Lecture Notes: Binder Changes Against a JAB Domain-Containing Protein

The target is a JAB domain-containing protein from the TACK group of archaea, possibly one domain of a longer chain.

Target sequence: MKVSMGRMLLEAMLGLAREQHPHEVVLLLRGRTKGDTVRVEDFLVPPLAVGGSGFAEFPLHMLPIDFSIVGTAHSHPSGVLRPSVGDLNHFYGRIMILLAHPYTLTKAAAFNARGERLPIEVRD

Starting binder, the first reference: RIAEIKSFIRTLEKAIRQVEFELAAVEAAGDDSAEGKEIERRKERMIRFLKRDLAEAKEELKEEEEAEARQ

A model of the two together, with the target as the first chain:
């Protein structure tokens, strides 16, 4: 399984994470799955989070039904480019994208529900 | 290329509308505490960042459309 997304979209996500640092950013990823590829076409700023300030506190169960949501993205101000056990226990959709400080293109990574890294094919 | 830039512009416009809606809701709640004011400032910074990206994307679109017209 691999992830495909546009460079402009990925750079905007990294920029949002940078602008909000050290506060965590959480985004929903919209797109479609075709064969072994998850194509990310869009991101959504999720509705106001209930009480929380990070991914682990984001109430995934309160999201509207939206079948085009393929996964989530969130930032790691610590710079760790691997999901925690808590991240994986809070997994939603087909993919999870992590954006780690200092939020360059090389500090973005995608993972499946087992925490295995997925290739990201960035479209120019 | 033009189609991808247009799609990205729509993404940014939707994101801006969502954050503006939430900022208005936070302002209407009237939480004058330090925490409430910090939430407002973060949303304002997010809006400014997104609008800057939007302006850049719109300029890139204009350049691409002009280049296409010259062919």
């Amino acid at each position: 399984m691999k992830v495909s997304m546009g460079r402009m979209l990925l750079e905007a996500m990294l920029g949002l994470a940078r602008e909000q640092h050290p506060h965590e950013v959480v985004l929903l990823l919209r797109g479609r799955t075709k064969g072994d590829t998850v194509r990310v076409e869009d991101f959504l700023v999720p509705p106001l989070a209930v009480g929380g300030s990070g991914f682990a506190e984001f109430p995934l169960h309160m999201l509207p039904i939206d079948f085009s949501i393929v996964g989530t993205a969130h930032s790691h101000p610590s710079g760790v480019l691997r999901p925690s056990v808590g991240d994986l226990n809070h997994f939603y959709g087909r993919i999870m994208i992590l954006l780690a400080h200092p939020y360059t293109l090389t500090k973005a990574a995608a993972f499946n529900a087992r925490g295995e890294r997925l290739p990201i094919e960035v479209r120019d | 290329r033009i189609a991808e830039i247009k799609s990205f512009i729509r993404t940014l416009e939707k994101a801006i509308r969502q954050v503006e809606f939430e900022l208005a809701a936070v302002e209407a709640a009237g939480d004058d505490s330090a925490e409430g004011k910090e939430i407002e400032r973060r949303k304002e910074r997010m809006i400014r960042f997104l609008k800057r990206d939007l302006a850049e994307a719109k300029e890139e679109l204009k350049e691409e459309e002009e280049a296409e017209a010259r062919q």

The structures and binding outcomes in these notes all come from computational prediction; none has been measured.

1. The first mutant is Glu22Ile/Arg45Gln. In the reference, Glu22 on the binder's helix 1 lies against the target's Pro47 and Leu48, and its side chain hydrogen-bonds to the backbone of Leu48. Arg45, on helix 2, only grazes the target's Glu19 and Gln20. Bearing both substitutions, the binder is predicted to bind the target with about unchanged strength, so the reference stays. Ile22 keeps the packing but loses the hydrogen bond, and Gln45 still only grazes its neighbors. Perhaps the greasier side chain offsets the lost polar contact.

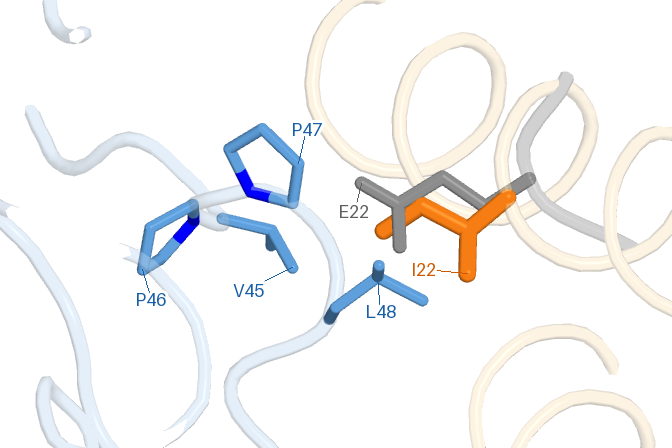
Close-up of Glu22Ile near target residues Val45, Pro46, Pro47 and Leu48, with the old side chain in gray, the new one in orange and the target's residues in blue. Throughout, dashed lines are the polar contacts of just the one model drawn; the text follows the consensus of the predictions, so the two can differ.

2. The next mutant is Thr11Tyr, a single change on helix 1. Thr11 hydrogen-bonds to the target's Asp42 and packs against Asp42 and Phe43. Once Thr11Tyr is made, the predicted interaction with the target is severely undermined, and the reference stays. The model cannot place Tyr11 with confidence. A likely reason is size: tyrosine is much bulkier than threonine at a point where the binder already sits close to the target.

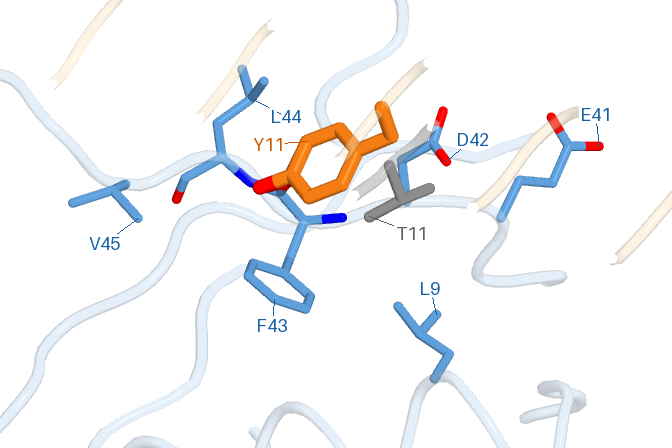
Close-up of Thr11Tyr, with target residues Leu9, Glu41, Asp42, Phe43, Leu44 and Val45.

3. This mutant is Glu22Gly/Asp53Phe. Glu22 has the Pro47 and Leu48 contacts described above; Asp53, on helix 2, just grazes the target's Ala12. Applied to the reference, the pair is predicted to be roughly binding-neutral, and the reference stays. Gly22 retains only a faint contact with Pro47, while Phe53 packs on Ala12 and on Glu11 of the target. Those new contacts may make up for what glycine gives away, but the two effects cannot be separated.

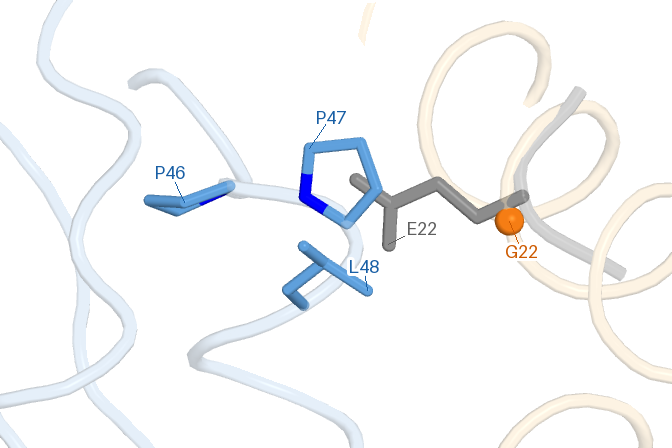
Close-up of Glu22Gly, with target residues Pro46, Pro47 and Leu48.

4. Here the mutant is Arg42Lys/Leu50Ser, both on helix 2. Arg42 hydrogen-bonds through its own backbone to the target's Gln20 and packs on His23; Leu50 packs on the target's Leu16. In this variant, recognition of the target is predicted to be far poorer, and the reference stays. Neither new residue gets a reliable position. Serine is small and polar where leucine made a nonpolar contact, which may contribute, but this mutant does not show how the blame divides.

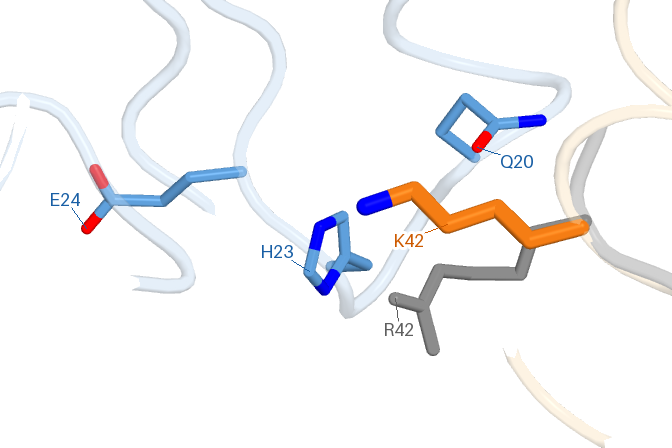
Close-up of Arg42Lys, the variant laid onto the earlier design's pose, with target residues Gln20, His23 and Glu24.

5. The mutant is Val19Ala/Glu22Lys, both on helix 1. Val19 packs on the target's Val45, and Glu22 again touches Pro47 and Leu48. Binding is modelled for the pair, which is predicted to hurt it, so the reference stays. Ala19 has no lasting contact with the target. Lys22 still packs on Leu48, and its side chain now hydrogen-bonds to the backbone of Pro47. The shorter alanine probably gives up useful nonpolar contact, though the lysine may share the cost.

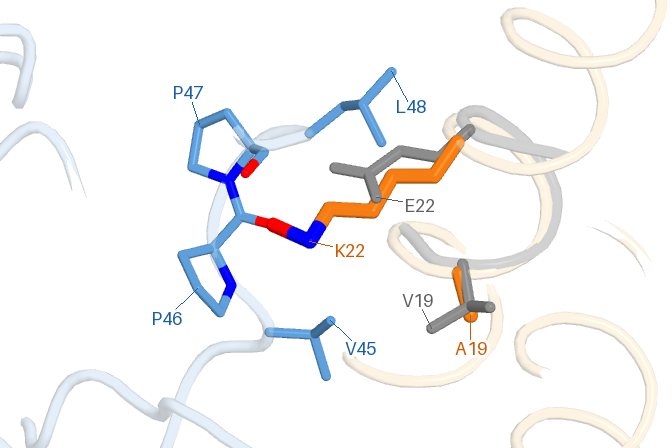
Close-up of Glu22Lys and Val19Ala, with target residues Val45, Pro46, Pro47 and Leu48.

6. This mutant tests Arg42Lys alone. Arg42 has the same partners as before, Gln20 and His23 of the target. For Arg42Lys, the model expects binding to fall, and the reference stays. Yet Lys42 keeps both the backbone hydrogen bond to Gln20 and the packing on His23. The positive charge is also kept, so the listed contacts do not explain the loss.

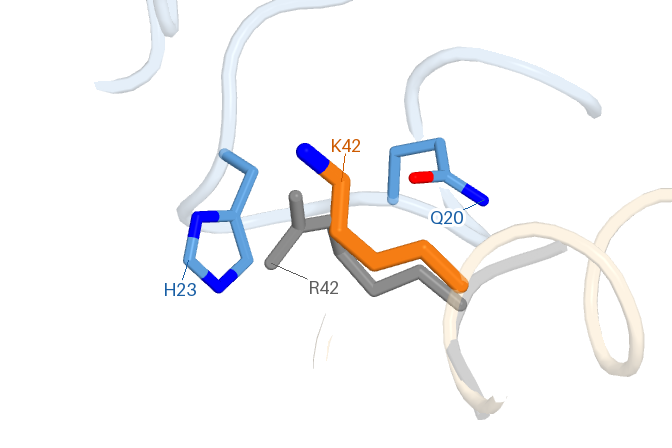
Close-up of Arg42Lys, with target residues Gln20 and His23.

7. The mutant is Met46Lys/Leu50Asn, on helix 2. Met46 packs on the target's Leu16 and Gln20, and Leu50 packs on Leu16. Bearing these substitutions, the binder is predicted to bind the target far less strongly, and the reference stays. The model has no dependable placement for either new side chain. The probable reason is polarity: a charged and a polar group replace two nonpolar ones beside Leu16. The changes came together, so their shares are unknown.

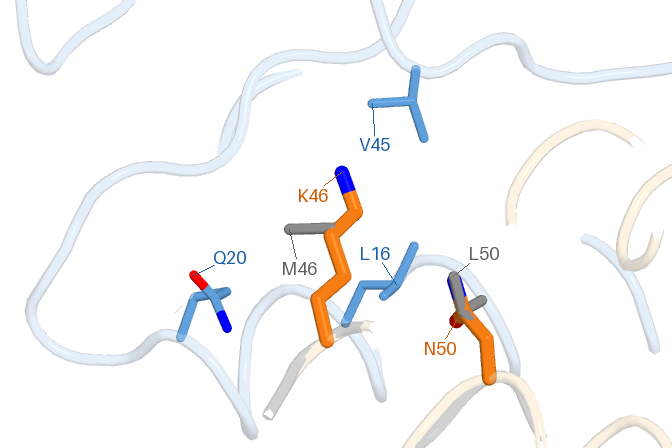
Close-up of Met46Lys and Leu50Asn, the variant laid onto the earlier design's pose, with target residues Leu16, Gln20 and Val45.

8. The mutant is Phe8Tyr/Met46Phe. Phe8, on helix 1, packs on the target's Met8, Leu9 and Ala12; Met46 sits on Leu16 and Gln20. Once both changes are made, the predicted interaction is badly undermined, and the reference stays. On paper the contacts look good: Tyr8 keeps all of its neighbors, and Phe46 adds Val25, Val45 and Val50 of the target to the old pair. The contacts therefore do not account for the result, a reminder that more contact is not always better.

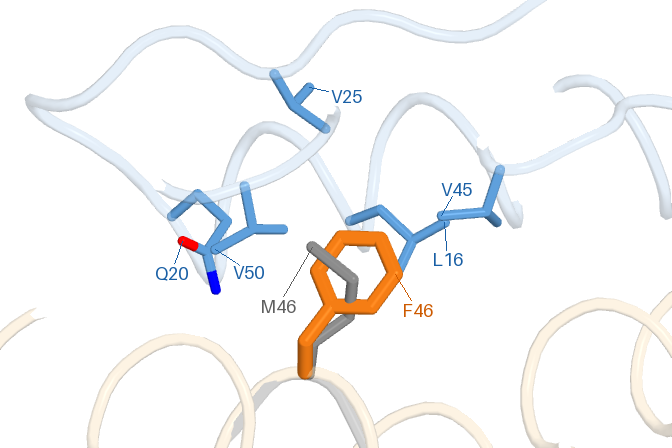
Close-up of Met46Phe, with target residues Leu16, Gln20, Val25, Val45 and Val50.

9. The same two positions change again in Phe8Leu/Met46Glu. The old residues are those just described, Phe8 over Met8, Leu9 and Ala12, and Met46 over Leu16 and Gln20. Applied to the reference, the pair is predicted to disfavor binding strongly, and the reference stays. Neither Leu8 nor Glu46 can be positioned with confidence. Placing a negative charge beside the target's Leu16 is a plausible cause, but the smaller Leu8 may also matter.

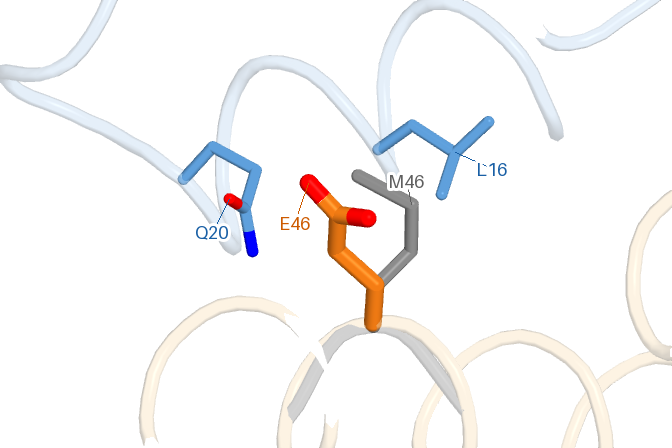
Close-up of Met46Glu, the variant laid onto the earlier design's pose, with target residues Leu16 and Gln20.

10. The mutant is Glu22Tyr/Glu60Leu. Glu22 touches Pro47 and Leu48 from helix 1, while Glu60, on helix 2, only brushes the target's Met8. In this variant, recognition of the target is predicted to be better, and it becomes the new reference. Tyr22 packs on Val45, Pro46 and Pro47, and its side chain hydrogen-bonds to the backbone of Val45. Leu60 still only brushes Met8. The broad aromatic ring, with its polar hydroxyl, plausibly suits this proline-rich loop, though Leu60's share is untested.

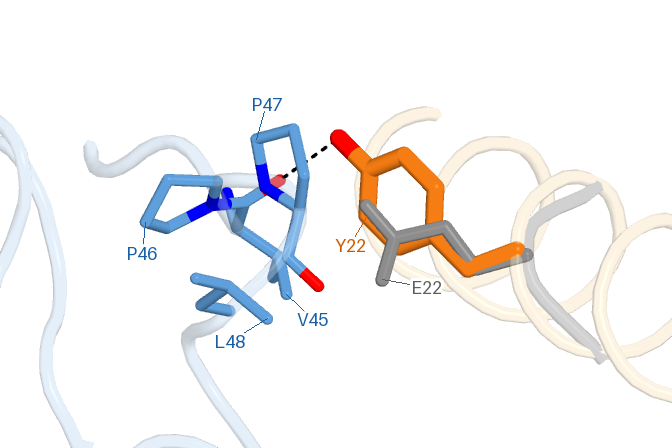
Close-up of Glu22Tyr, with target residues Val45, Pro46, Pro47 and Leu48.

11. The mutant is Ile5Tyr/Arg42Thr. Ile5, on helix 1, packs on the target's Met8. In the new reference, Arg42 hydrogen-bonds to Gln20 through both backbone and side chain, and packs on His23 and Val50. Binding is modelled for this pair, which is predicted to hurt it, so the reference stays. Tyr5 still packs on Met8, but Thr42 retains only packing on Gln20. The short threonine probably cannot replace arginine's reach, although Tyr5 may contribute.

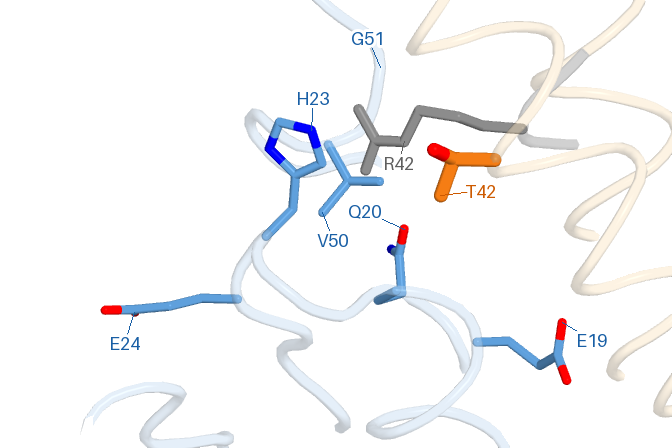
Close-up of Arg42Thr, with target residues Glu19, Gln20, His23, Glu24, Val50 and Gly51.

12. The mutant is Thr11Val/Arg45Ser. Thr11 hydrogen-bonds to Asp42 and packs on Asp42 and Phe43; Arg45 only grazes Glu19. For this pair, the model expects binding to fall, and the reference stays. Val11 keeps the packing but has no hydrogen bond to Asp42, while Ser45 gains one to Glu19. Valine is close to threonine in size but lacks the hydroxyl, so the lost polar contact is a reasonable suspect, not a proven one.

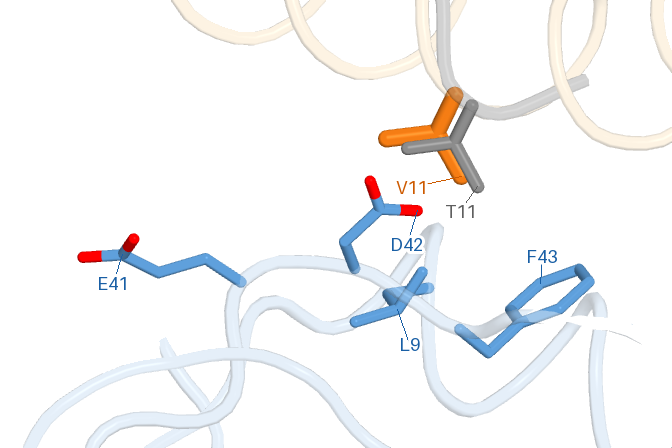
Close-up of Thr11Val, with target residues Leu9, Glu41, Asp42 and Phe43.

13. The mutant is Lys43Tyr, a single change on helix 2. Lys43 packs on the target's Val50, and its side chain hydrogen-bonds to that residue's backbone. Bearing Lys43Tyr, the binder is predicted to bind the target more strongly, and it becomes the new reference. Tyr43 turns to Leu48 instead, packing on it and hydrogen-bonding to its backbone. Arg42 and Met46 now pack on Leu48 too. An aromatic side chain probably covers this nonpolar residue better than a charged one.

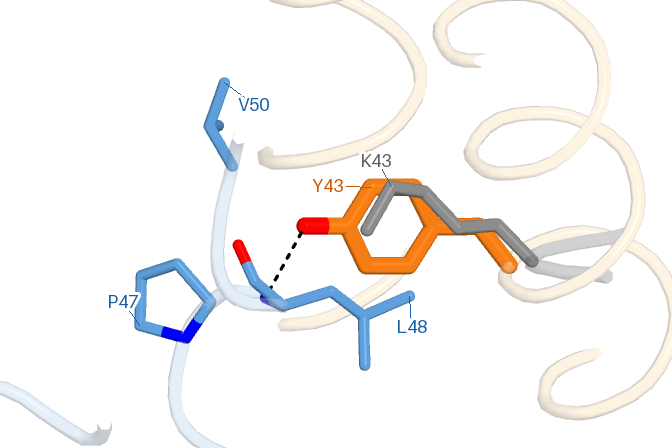
Close-up of Lys43Tyr, with target residues Pro47, Leu48 and Val50.

14. The mutant is Ile39Ala/Arg45Gly, on helix 2. Ile39 lies only loosely near the target's Leu48 and Ala49, and Arg45 near Glu19, Gln20 and His23. Once both changes are made, the predicted interaction is preserved at about the reference's level, and the reference stays. Ala39 and Gly45 have even fainter contacts. Since the original side chains touched so little, trimming them probably costs little.

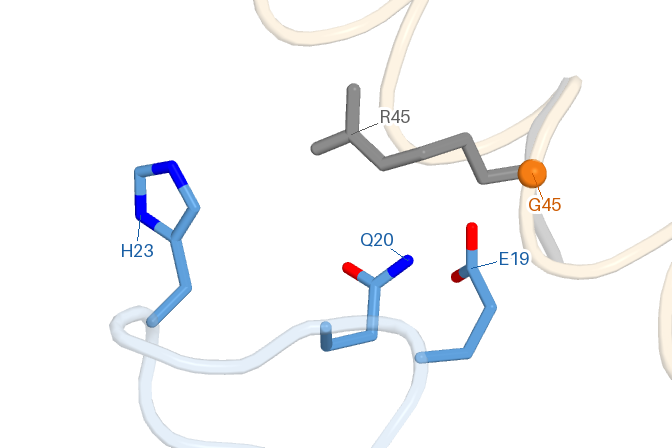
Close-up of Arg45Gly, with target residues Glu19, Gln20 and His23.

15. The mutant is Phe49Val, on helix 2. Phe49 packs on the target's Ala12, Gly15, Leu16 and Glu19. Applied to the reference, the change is predicted to be about binding-neutral, and the reference stays. Val49 keeps only Glu19, but the binder's Arg45 now packs on Glu19 and Arg48 forms a salt bridge with it. These charged contacts may compensate for the lost nonpolar ones.

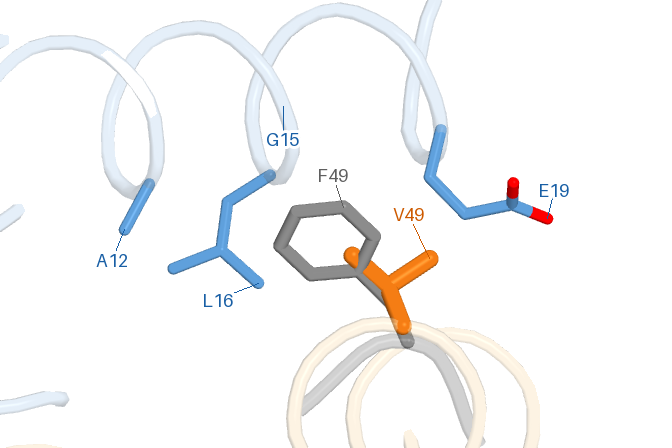
Close-up of Phe49Val, with target residues Ala12, Gly15, Leu16 and Glu19.

16. The mutant is Arg1Leu, in the loop that opens the binder. Arg1 makes only a marginal contact with the target's Asp124. In this variant, recognition of the target is predicted to be essentially intact, and the reference stays. Leu1 makes no lasting contact, while Ile39 now packs on Leu48. The opposite charges of Arg1 and Asp124 probably meet too loosely to matter much.

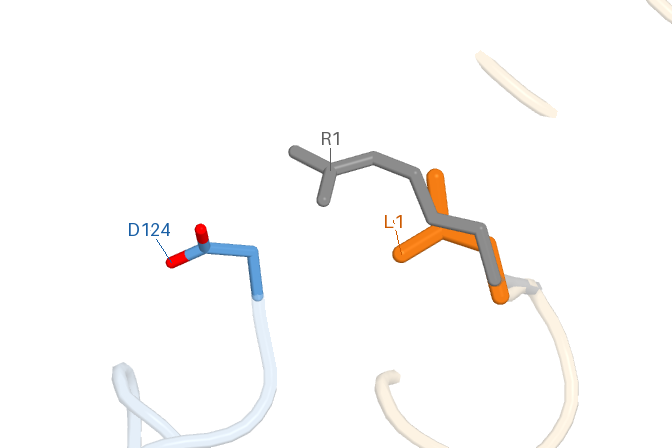
Close-up of Arg1Leu, with target residue Asp124.

The overall best is the mutant from paragraph 13, which carries Glu22Tyr, Glu60Leu and Lys43Tyr. It is predicted to bind far better than the starting binder, and its modelled interface is confident.

Final binder sequence: RIAEIKSFIRTLEKAIRQVEFYLAAVEAAGDDSAEGKEIERRYERMIRFLKRDLAEAKELLKEEEEAEARQ

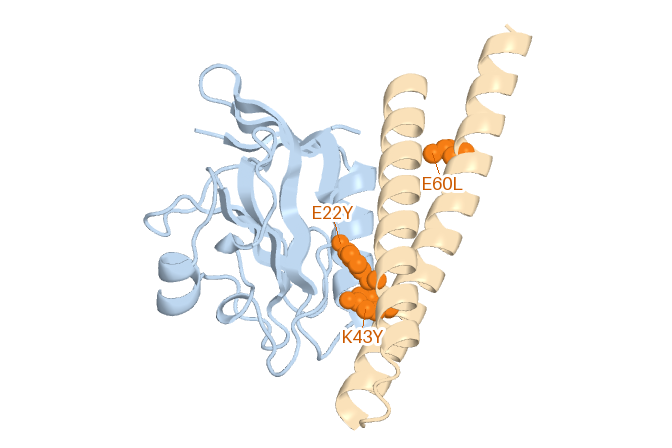
The whole final complex, with the target in pale blue, the binder in pale orange, and the side chains that differ from the start as orange spheres.

What this target wants from a binder

The predictions favor aromatic side chains with a polar tip against the target's loop from Val45 to Leu48. Tyr43 earns this on its own; Tyr22 does so with Leu60 alongside. Position 22 tolerates isoleucine or glycine in the combinations tried, while lysine appears only in a weaker pair.

At position 11, the predictions favor a small side chain that can hydrogen-bond to Asp42. Tyrosine is strongly disfavored, and valine falls short in a pair. Arginine is preferred at 42: even lysine alone is predicted to weaken binding.

Around the target's Leu16, keep Met46 and Leu50. Every replacement tried there fares far worse, polar, charged or, at 46, aromatic, though always with a second change. Phe8, over Met8, Leu9 and Ala12, deserves the same caution. Phe49 is more forgiving, since valine is predicted to serve about as well.

Val19 and Ile5 are best left alone until tested singly. Positions 1, 39 and 45 touch the target lightly and look freer to vary, although serine at 45 appears in one weaker pair. Above all, avoid bulk beside Asp42 and charge beside Leu16, and do not count contacts alone: some predicted losses occur with every original contact still in place.